The starting design is an antibody Fv modelled against an anti-sigma factor antagonist. Its heavy-chain loops cover a largely hydrophobic patch bordered by positively charged side chains, and its light chain reaches over one edge.

Target sequence: MQVIESGVEDLNLAALEGRLDTATVPAVEQDLLALVKGKGLVLDLSGVRFVSSAGLRVLLKAAKAARAGGSGFAACGLQPAVHEVFEIGGFLQIIPTFATRGEAIAALR

Starting design: VH: QVQLVQSGAEVKKPGSSVKVSCKASGGFDIYYGISWVRQAPGQGLEWMGGIDFLLEELNYAQKFQGRVTITADESTSTAYMELSSLRSEDTAVYYCARVLSLGYEFDFWGQGTLVTVSS VL: DIVMTQSPDSLAVSLGERATINCKSSQSLLYRFNGKNGLAWYQQKPGQPPKLLIYWADKRESGVPDRFSGSGSGTDFTLTISSLQAEDVAVYYCQQIYDELITFGQGTKVEIK

Binder residues carry H: for the heavy chain or L: for the light chain, and target residues have no prefix. Numbering runs sequentially along each chain rather than following an antibody scheme.

H:Tyr31, H:Leu54, H:Leu55 and H:Leu102 share the greasy surface formed by Leu56, Leu60, Phe91 and Ile94. Around it, H:Glu56 makes a salt bridge with Arg57, while H:Glu57 and L:Glu100 pair with Lys64. L:Tyr31 and L:Phe33 lie against Arg67.

All structures and binding outcomes here are computer predictions, not measurements. Each trial makes one or more swaps in the best design so far, called the parent.

## Trial 1: Moving charges around

H:Tyr31 to Asp, H:Glu57 to Gly and H:Ser101 to Arg together are predicted to bind far more weakly. The model finds no reliable pose. The swaps remove a ring from Leu56 and Phe91, delete a salt bridge to Lys64 and put charges beside hydrophobic residues. Any of these could be responsible.

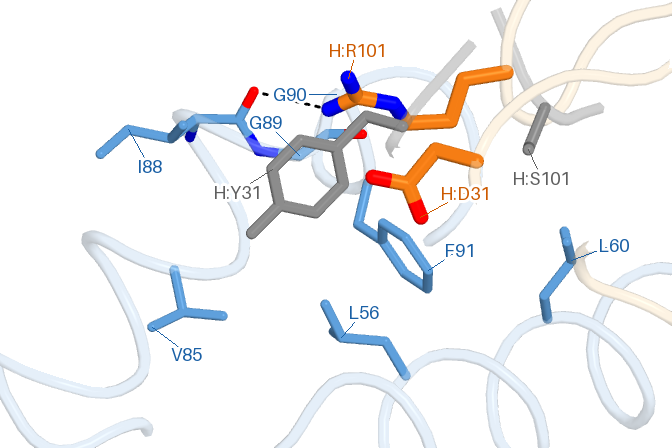
H:Ser101 to Arg and H:Tyr31 to Asp near Leu56, Leu60 and Phe91, with old side chains gray, new ones orange and target residues blue. In every panel, a dashed line is a polar contact in that particular model; a bond that most other predictions lack is treated as absent in the text.

## Trial 2: Lysine in CDR-H1

H:Tyr31 to Lys, on its own, is strongly disfavored by the calculation. The tyrosine rests on Leu56, Gly89 and Phe91, whereas the lysine variant cannot be placed with confidence. Burying a charge on this nonpolar surface is probably costly.

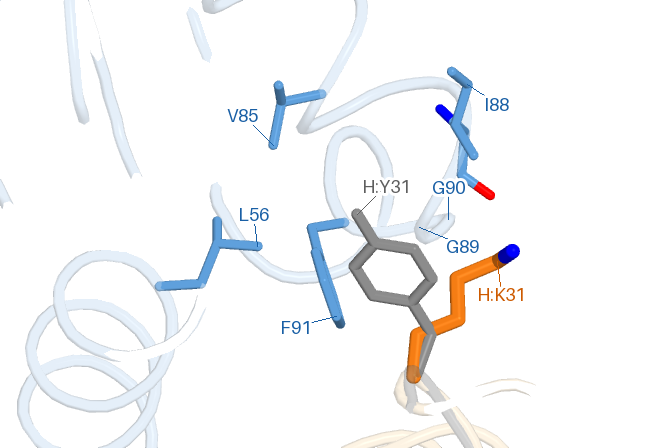
H:Tyr31 to Lys, laid onto the parent's pose, near Leu56, Gly89 and Phe91.

## Trial 3: The base of CDR-H3

With H:Val99 to Ala, the design is predicted to bind more tightly and becomes the parent. Neither side chain keeps a steady hold on the target, so direct contacts do not explain the gain. The smaller residue may let the loop settle differently. In this new parent, L:Phe33 lies against Ser71, Gly72 and Leu108.

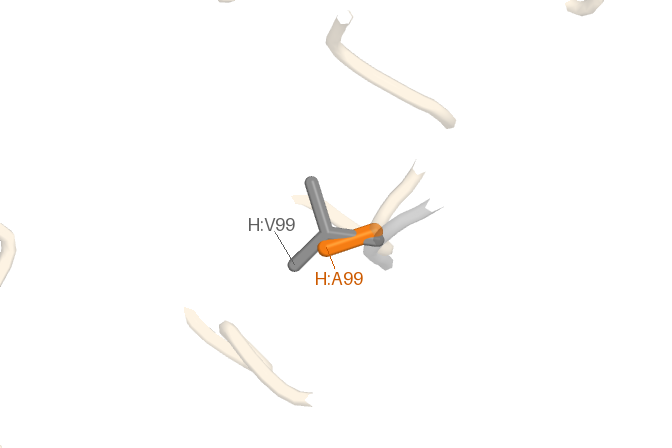
H:Val99 to Ala, with no target residue close enough to be drawn.

## Trial 4: A pair of phenylalanines

Swapping H:Leu102 to Phe and L:Tyr31 to Phe makes the design far less likely to bind, by the model, and no dependable pose emerges. In the parent, H:Leu102 nestles among Leu60, Lys64 and Ile94 and makes a backbone hydrogen bond with Arg67, which L:Tyr31 also touches. A rigid ring may not fit the leucine's space, though the swaps cannot be judged separately.

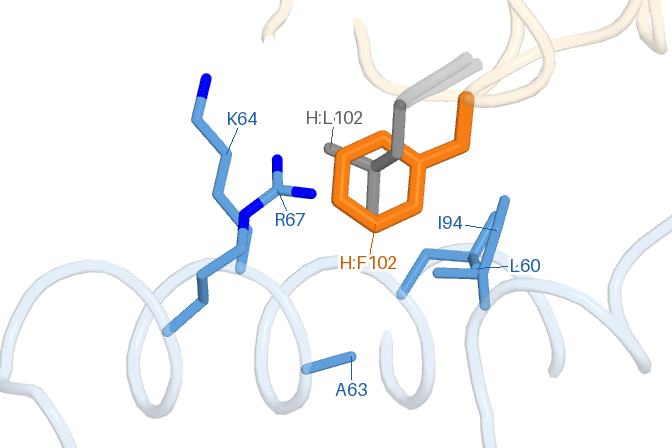
H:Leu102 to Phe among Leu60, Lys64, Arg67 and Ile94.

## Trial 5: Across the heavy-chain loops

H:Tyr31 to Phe, H:Glu56 to Trp and H:Leu102 to Val are predicted to bind much worse, with no clear placement on the target. Tryptophan cannot replace the glutamate's salt bridge to Arg57, and valine has less reach toward Leu60 and Ile94 than leucine. Both are plausible costs, but neither is isolated.

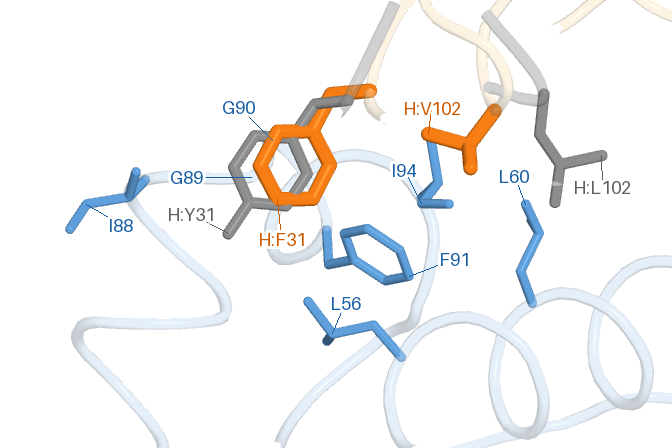
H:Leu102 to Val and H:Tyr31 to Phe near Leu56, Leu60, Phe91 and Ile94.

## Trial 6: A methyl group in CDR-H3

H:Gly103 to Ala is disfavored by the calculation. The glycine has no steady target contact, and the alanine only grazes Ile94. Elsewhere, H:Leu54 gains Arg57 and H:Leu100 gains Gly90 and Phe91, while L:Phe33 loses Ser71. These changes do not readily explain the setback.

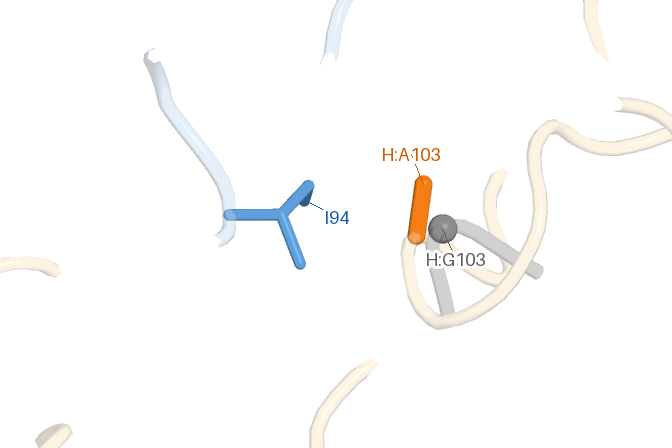
H:Gly103 to Ala beside Ile94.

## Trial 7: A tyrosine on each chain

Combining H:Leu54 to Tyr with L:Phe33 to Tyr gives far weaker predicted binding and leaves the pose uncertain. The parent's H:Leu54 fits against Ser53, Leu60 and Phe91, where a large ring with a polar tip may be hard to accommodate. The light-chain swap adds a hydroxyl to the ring beside Ser71, Gly72 and Leu108.

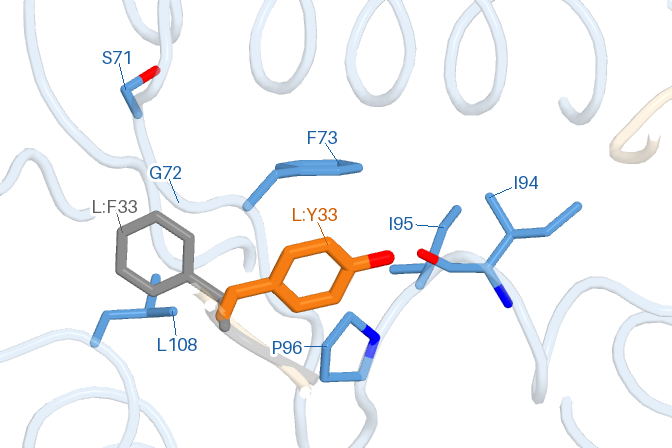
L:Phe33 to Tyr, laid onto the parent's pose, near Ser71, Gly72, Pro96 and Leu108.

## Trial 8: Isoleucine with tyrosine

H:Leu54 to Ile with L:Phe33 to Tyr is predicted to bind about as well as the parent, which stays in place. The isoleucine keeps contact with Leu60 and leans on Leu56 and Arg57. The tyrosine leaves the phenylalanine's site for Arg67, Ile94 and Pro96, hydrogen bonding to Arg67 and the backbone of Ile94. Only H:54 differs from trial 7, which points to H:Tyr54 as the liability there.

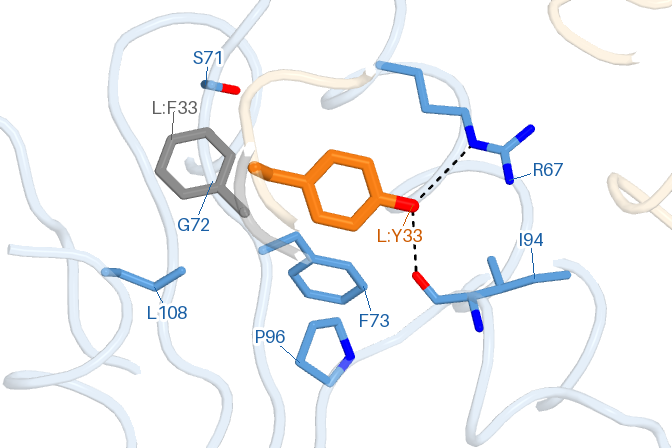
L:Phe33 to Tyr with Arg67, Ser71, Ile94 and Pro96.

## Trial 9: CDR-H1 and CDR-L1

With H:Tyr31 to Leu, L:Phe33 to Tyr and L:Asn34 to Ala, the design is less likely to bind, by the model. The leucine keeps Gly89 but trades Leu56 and Ile88 for Phe91. The alanine gives up the asparagine's faint contacts with Gln93, Ile94 and Pro96. This time L:Tyr33 stays beside Ser71, Gly72 and Leu108, so a tyrosine here does not guarantee new hydrogen bonds.

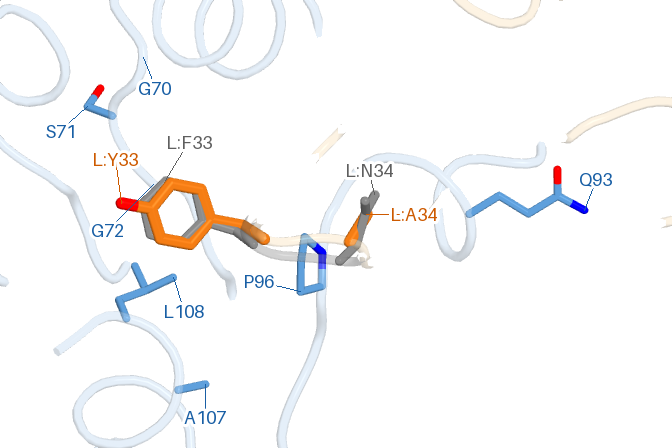
L:Phe33 to Tyr and L:Asn34 to Ala near Ser71, Gly72, Gln93 and Leu108.

## Trial 10: Glutamate and histidine

H:Leu102 to Glu and L:Trp56 to His are heavily disfavored, and the calculation yields no trustworthy pose. The tryptophan only brushes Gln93, while the leucine is central to the interface. A charge between Leu60 and Ile94 seems the likelier problem, even with Lys64 and Arg67 nearby.

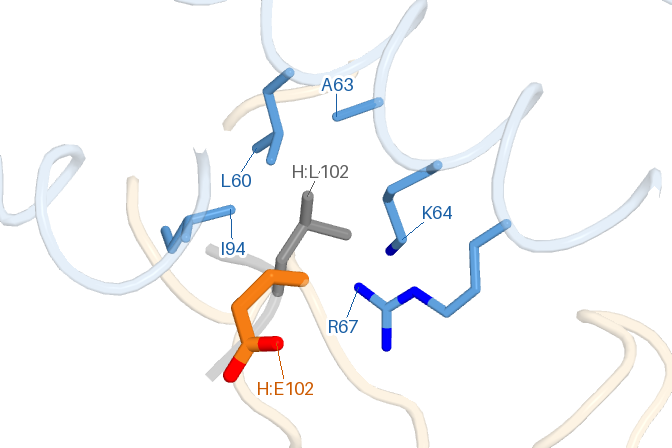
H:Leu102 to Glu among Leu60, Ala63, Lys64, Arg67 and Ile94.

## Trial 11: An amide in CDR-H3

The lone swap H:Ser101 to Asn is predicted to bind more weakly. Serine just reaches Leu60 and Ile94, whereas asparagine presses against Leu60. The closer contact may strip water from a polar amide without offering it a hydrogen bond in return.

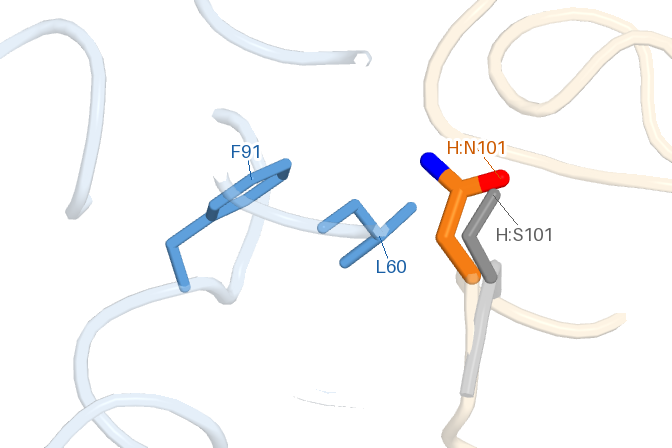
H:Ser101 to Asn beside Leu60 and Phe91.

## Trial 12: Rearranging rings

H:Tyr31 to Phe, H:Phe53 to Leu and H:Leu55 to Phe give a design predicted to bind worse, in a shifted pose. H:Phe31 spreads over Ser53, Leu56, Leu60 and Phe91, H:Phe55 adds Lys64 to Leu60 and Lys61, and H:Leu53 loses a faint touch on Arg57. Although other contacts also form, H:Leu54 comes away from Ser53 and Phe91, and H:Glu56 no longer lies against Arg57. The new packing may come at the expense of a better existing fit.

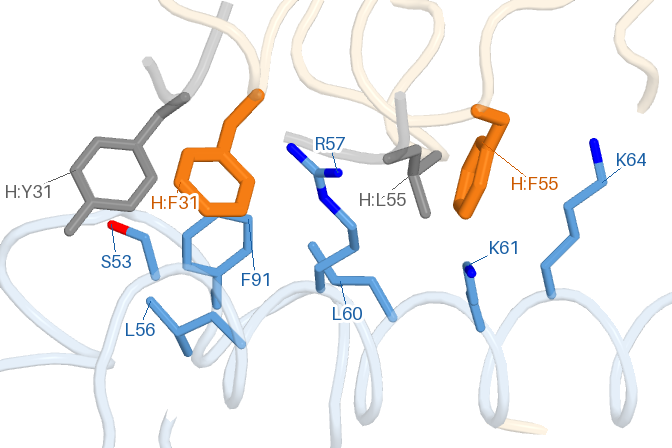
H:Tyr31 to Phe and H:Leu55 to Phe near Leu56, Leu60, Lys61, Lys64 and Phe91.

## Trial 13: Size and polarity

After H:Tyr31 to Trp, H:Leu55 to Gln and L:Tyr31 to Phe, binding is far less likely, by the model. With no credible pose, only the parent offers clues. Tryptophan may crowd Leu56, Ile88 and Gly89, glutamine may cover Leu60 and Lys61 less well than leucine, and the ring on Arg67 loses its hydroxyl.

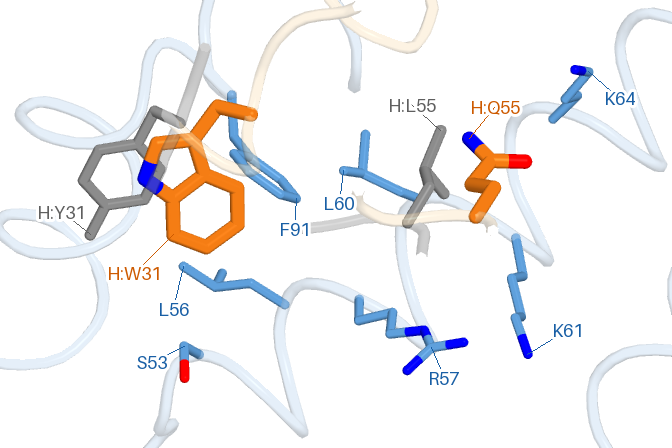
H:Tyr31 to Trp and H:Leu55 to Gln near Leu56, Leu60, Lys61 and Phe91.

## Trial 14: Around the rim

H:Tyr31 to Phe, H:Glu56 to Asn and L:Phe33 to Ile are predicted to bind much more weakly, and the pose is unresolved. As in trial 5, the salt bridge to Arg57 is removed, but both trials also carry H:Phe31, so the cause is ambiguous. Losing the flat ring against Ser71 and Gly72 could matter too.

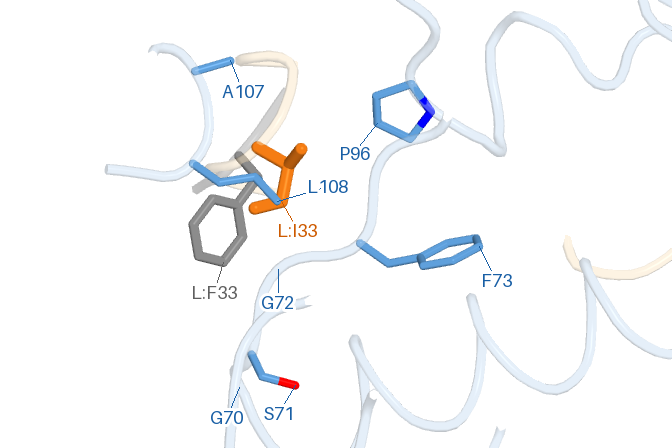
L:Phe33 to Ile near Ser71, Gly72, Pro96 and Leu108.

## Trial 15: Neighbors in CDR-L1

L:Tyr31 to Leu with L:Phe33 to Tyr is favored by the calculation, and both swaps carry forward. The leucine maintains contact with Arg67. L:Tyr33 moves onto Ala66, Arg67, Ile94 and Pro96, hydrogen bonding to Arg67 and the backbone of Ile94. The heavy chain adjusts as well, with H:Leu100 gaining Gly90 and Phe91 as H:Leu54 trades Phe91 for Arg57. The smaller leucine may help its neighbor settle, but the credit belongs to the pair, since the same hydrogen bonds bring no net gain in trial 8.

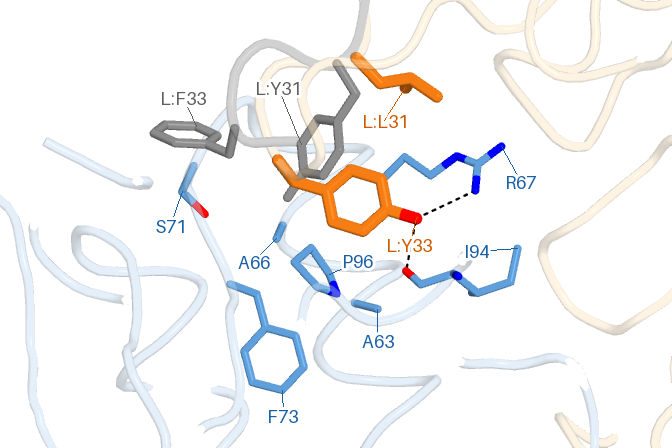
L:Phe33 to Tyr and L:Tyr31 to Leu near Ala66, Arg67, Ile94 and Pro96, with the old binder laid onto the new pose.

## Trial 16: Small side chains

With H:Tyr31 to Asn, H:Gly103 to Ala and H:Glu105 to Ser, the design is predicted to bind better and takes over as parent. The asparagine keeps Phe91 but lets go of Leu56 and Gly89. H:Ala103 skims Ile94, as the glycine does in the outgoing parent, and neither residue at H:105 has a steady target contact. The contacts leave the gain unexplained. Because H:Ala103 alone is disfavored in trial 6, its effect may depend on context or be outweighed here.

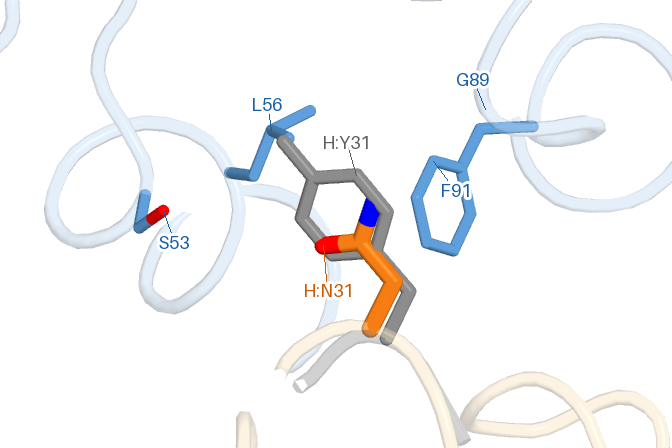
H:Tyr31 to Asn near Ser53, Leu56, Gly89 and Phe91.

## Trial 17: Large rings and an acid

H:Leu54 to Trp, H:Ser101 to Phe and L:Ile97 to Glu are predicted to bind far worse. Both rings find partners, the tryptophan on Arg57, Leu60 and Phe91 and the phenylalanine on Leu60, Lys64 and Ile94. L:Glu97 preserves a backbone hydrogen bond with Arg67. However, H:Leu100 loses Gly90 and Phe91, and H:Leu102 loses Leu60, suggesting that the added bulk displaces well-seated leucines.

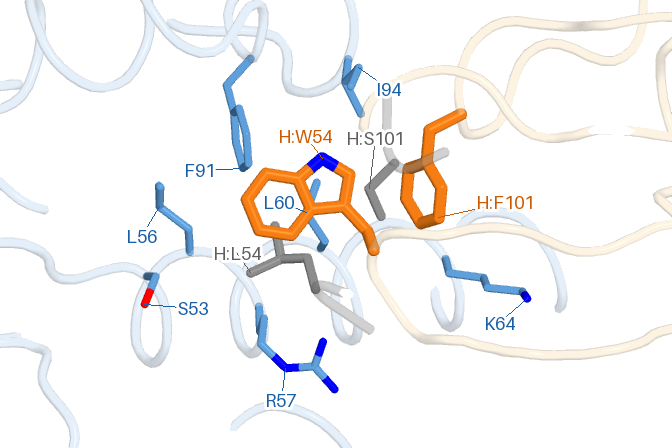
H:Leu54 to Trp and H:Ser101 to Phe near Arg57, Leu60, Lys64, Phe91 and Ile94.

## What this target wants

The best design comes from trial 16 and is predicted to bind far more tightly than the start, with a confidently modelled interface. It carries H:Tyr31 to Asn, H:Val99 to Ala, H:Gly103 to Ala, H:Glu105 to Ser, L:Tyr31 to Leu and L:Phe33 to Tyr.

Final design: VH: QVQLVQSGAEVKKPGSSVKVSCKASGGFDINYGISWVRQAPGQGLEWMGGIDFLLEELNYAQKFQGRVTITADESTSTAYMELSSLRSEDTAVYYCARALSLAYSFDFWGQGTLVTVSS VL: DIVMTQSPDSLAVSLGERATINCKSSQSLLLRYNGKNGLAWYQQKPGQPPKLLIYWADKRESGVPDRFSGSGSGTDFTLTISSLQAEDVAVYYCQQIYDELITFGQGTKVEIK

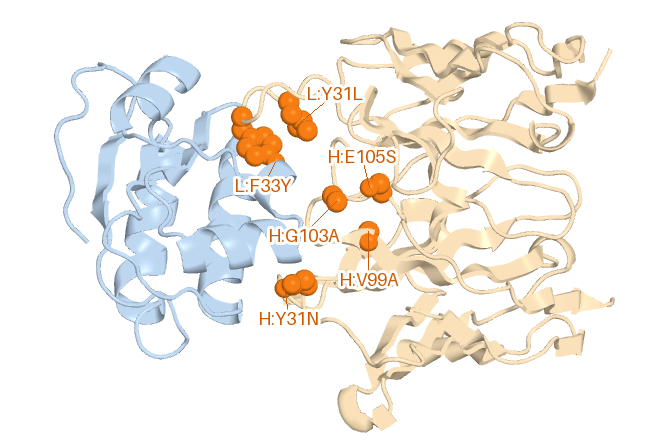
The whole final complex, with the target pale blue, the binder pale orange and side chains that differ from the start as orange spheres.

The predictions favor medium-sized aliphatic side chains at the center, where H:Leu54, H:Leu55, H:Leu100 and H:Leu102 together cover Leu60, Phe91 and Ile94. At the rim, the favored designs keep the acids H:Glu56 and H:Glu57 opposite Arg57 and Lys64. Arg67 is a hub, with H:Tyr104, L:Leu31 and L:Tyr33 against it and backbone hydrogen bonds from H:Leu102, L:Ile97 and L:Tyr98. Tyrosine at L:33, paired with leucine at L:31, also reaches the backbone of Ile94. A small, neutral amide can serve at H:31, and alanine is preferred to valine at H:99, away from direct contact.

The calculations disfavor lysine at H:31, asparagine at H:101 and tyrosine at H:54. Combined swaps also suggest, less certainly, avoiding other charges or bulky rings in the center, replacement of H:Leu102 and loss of the rim's salt bridges. Extra contact often accompanies weaker predicted binding here, so each new side chain is best judged together with what it displaces.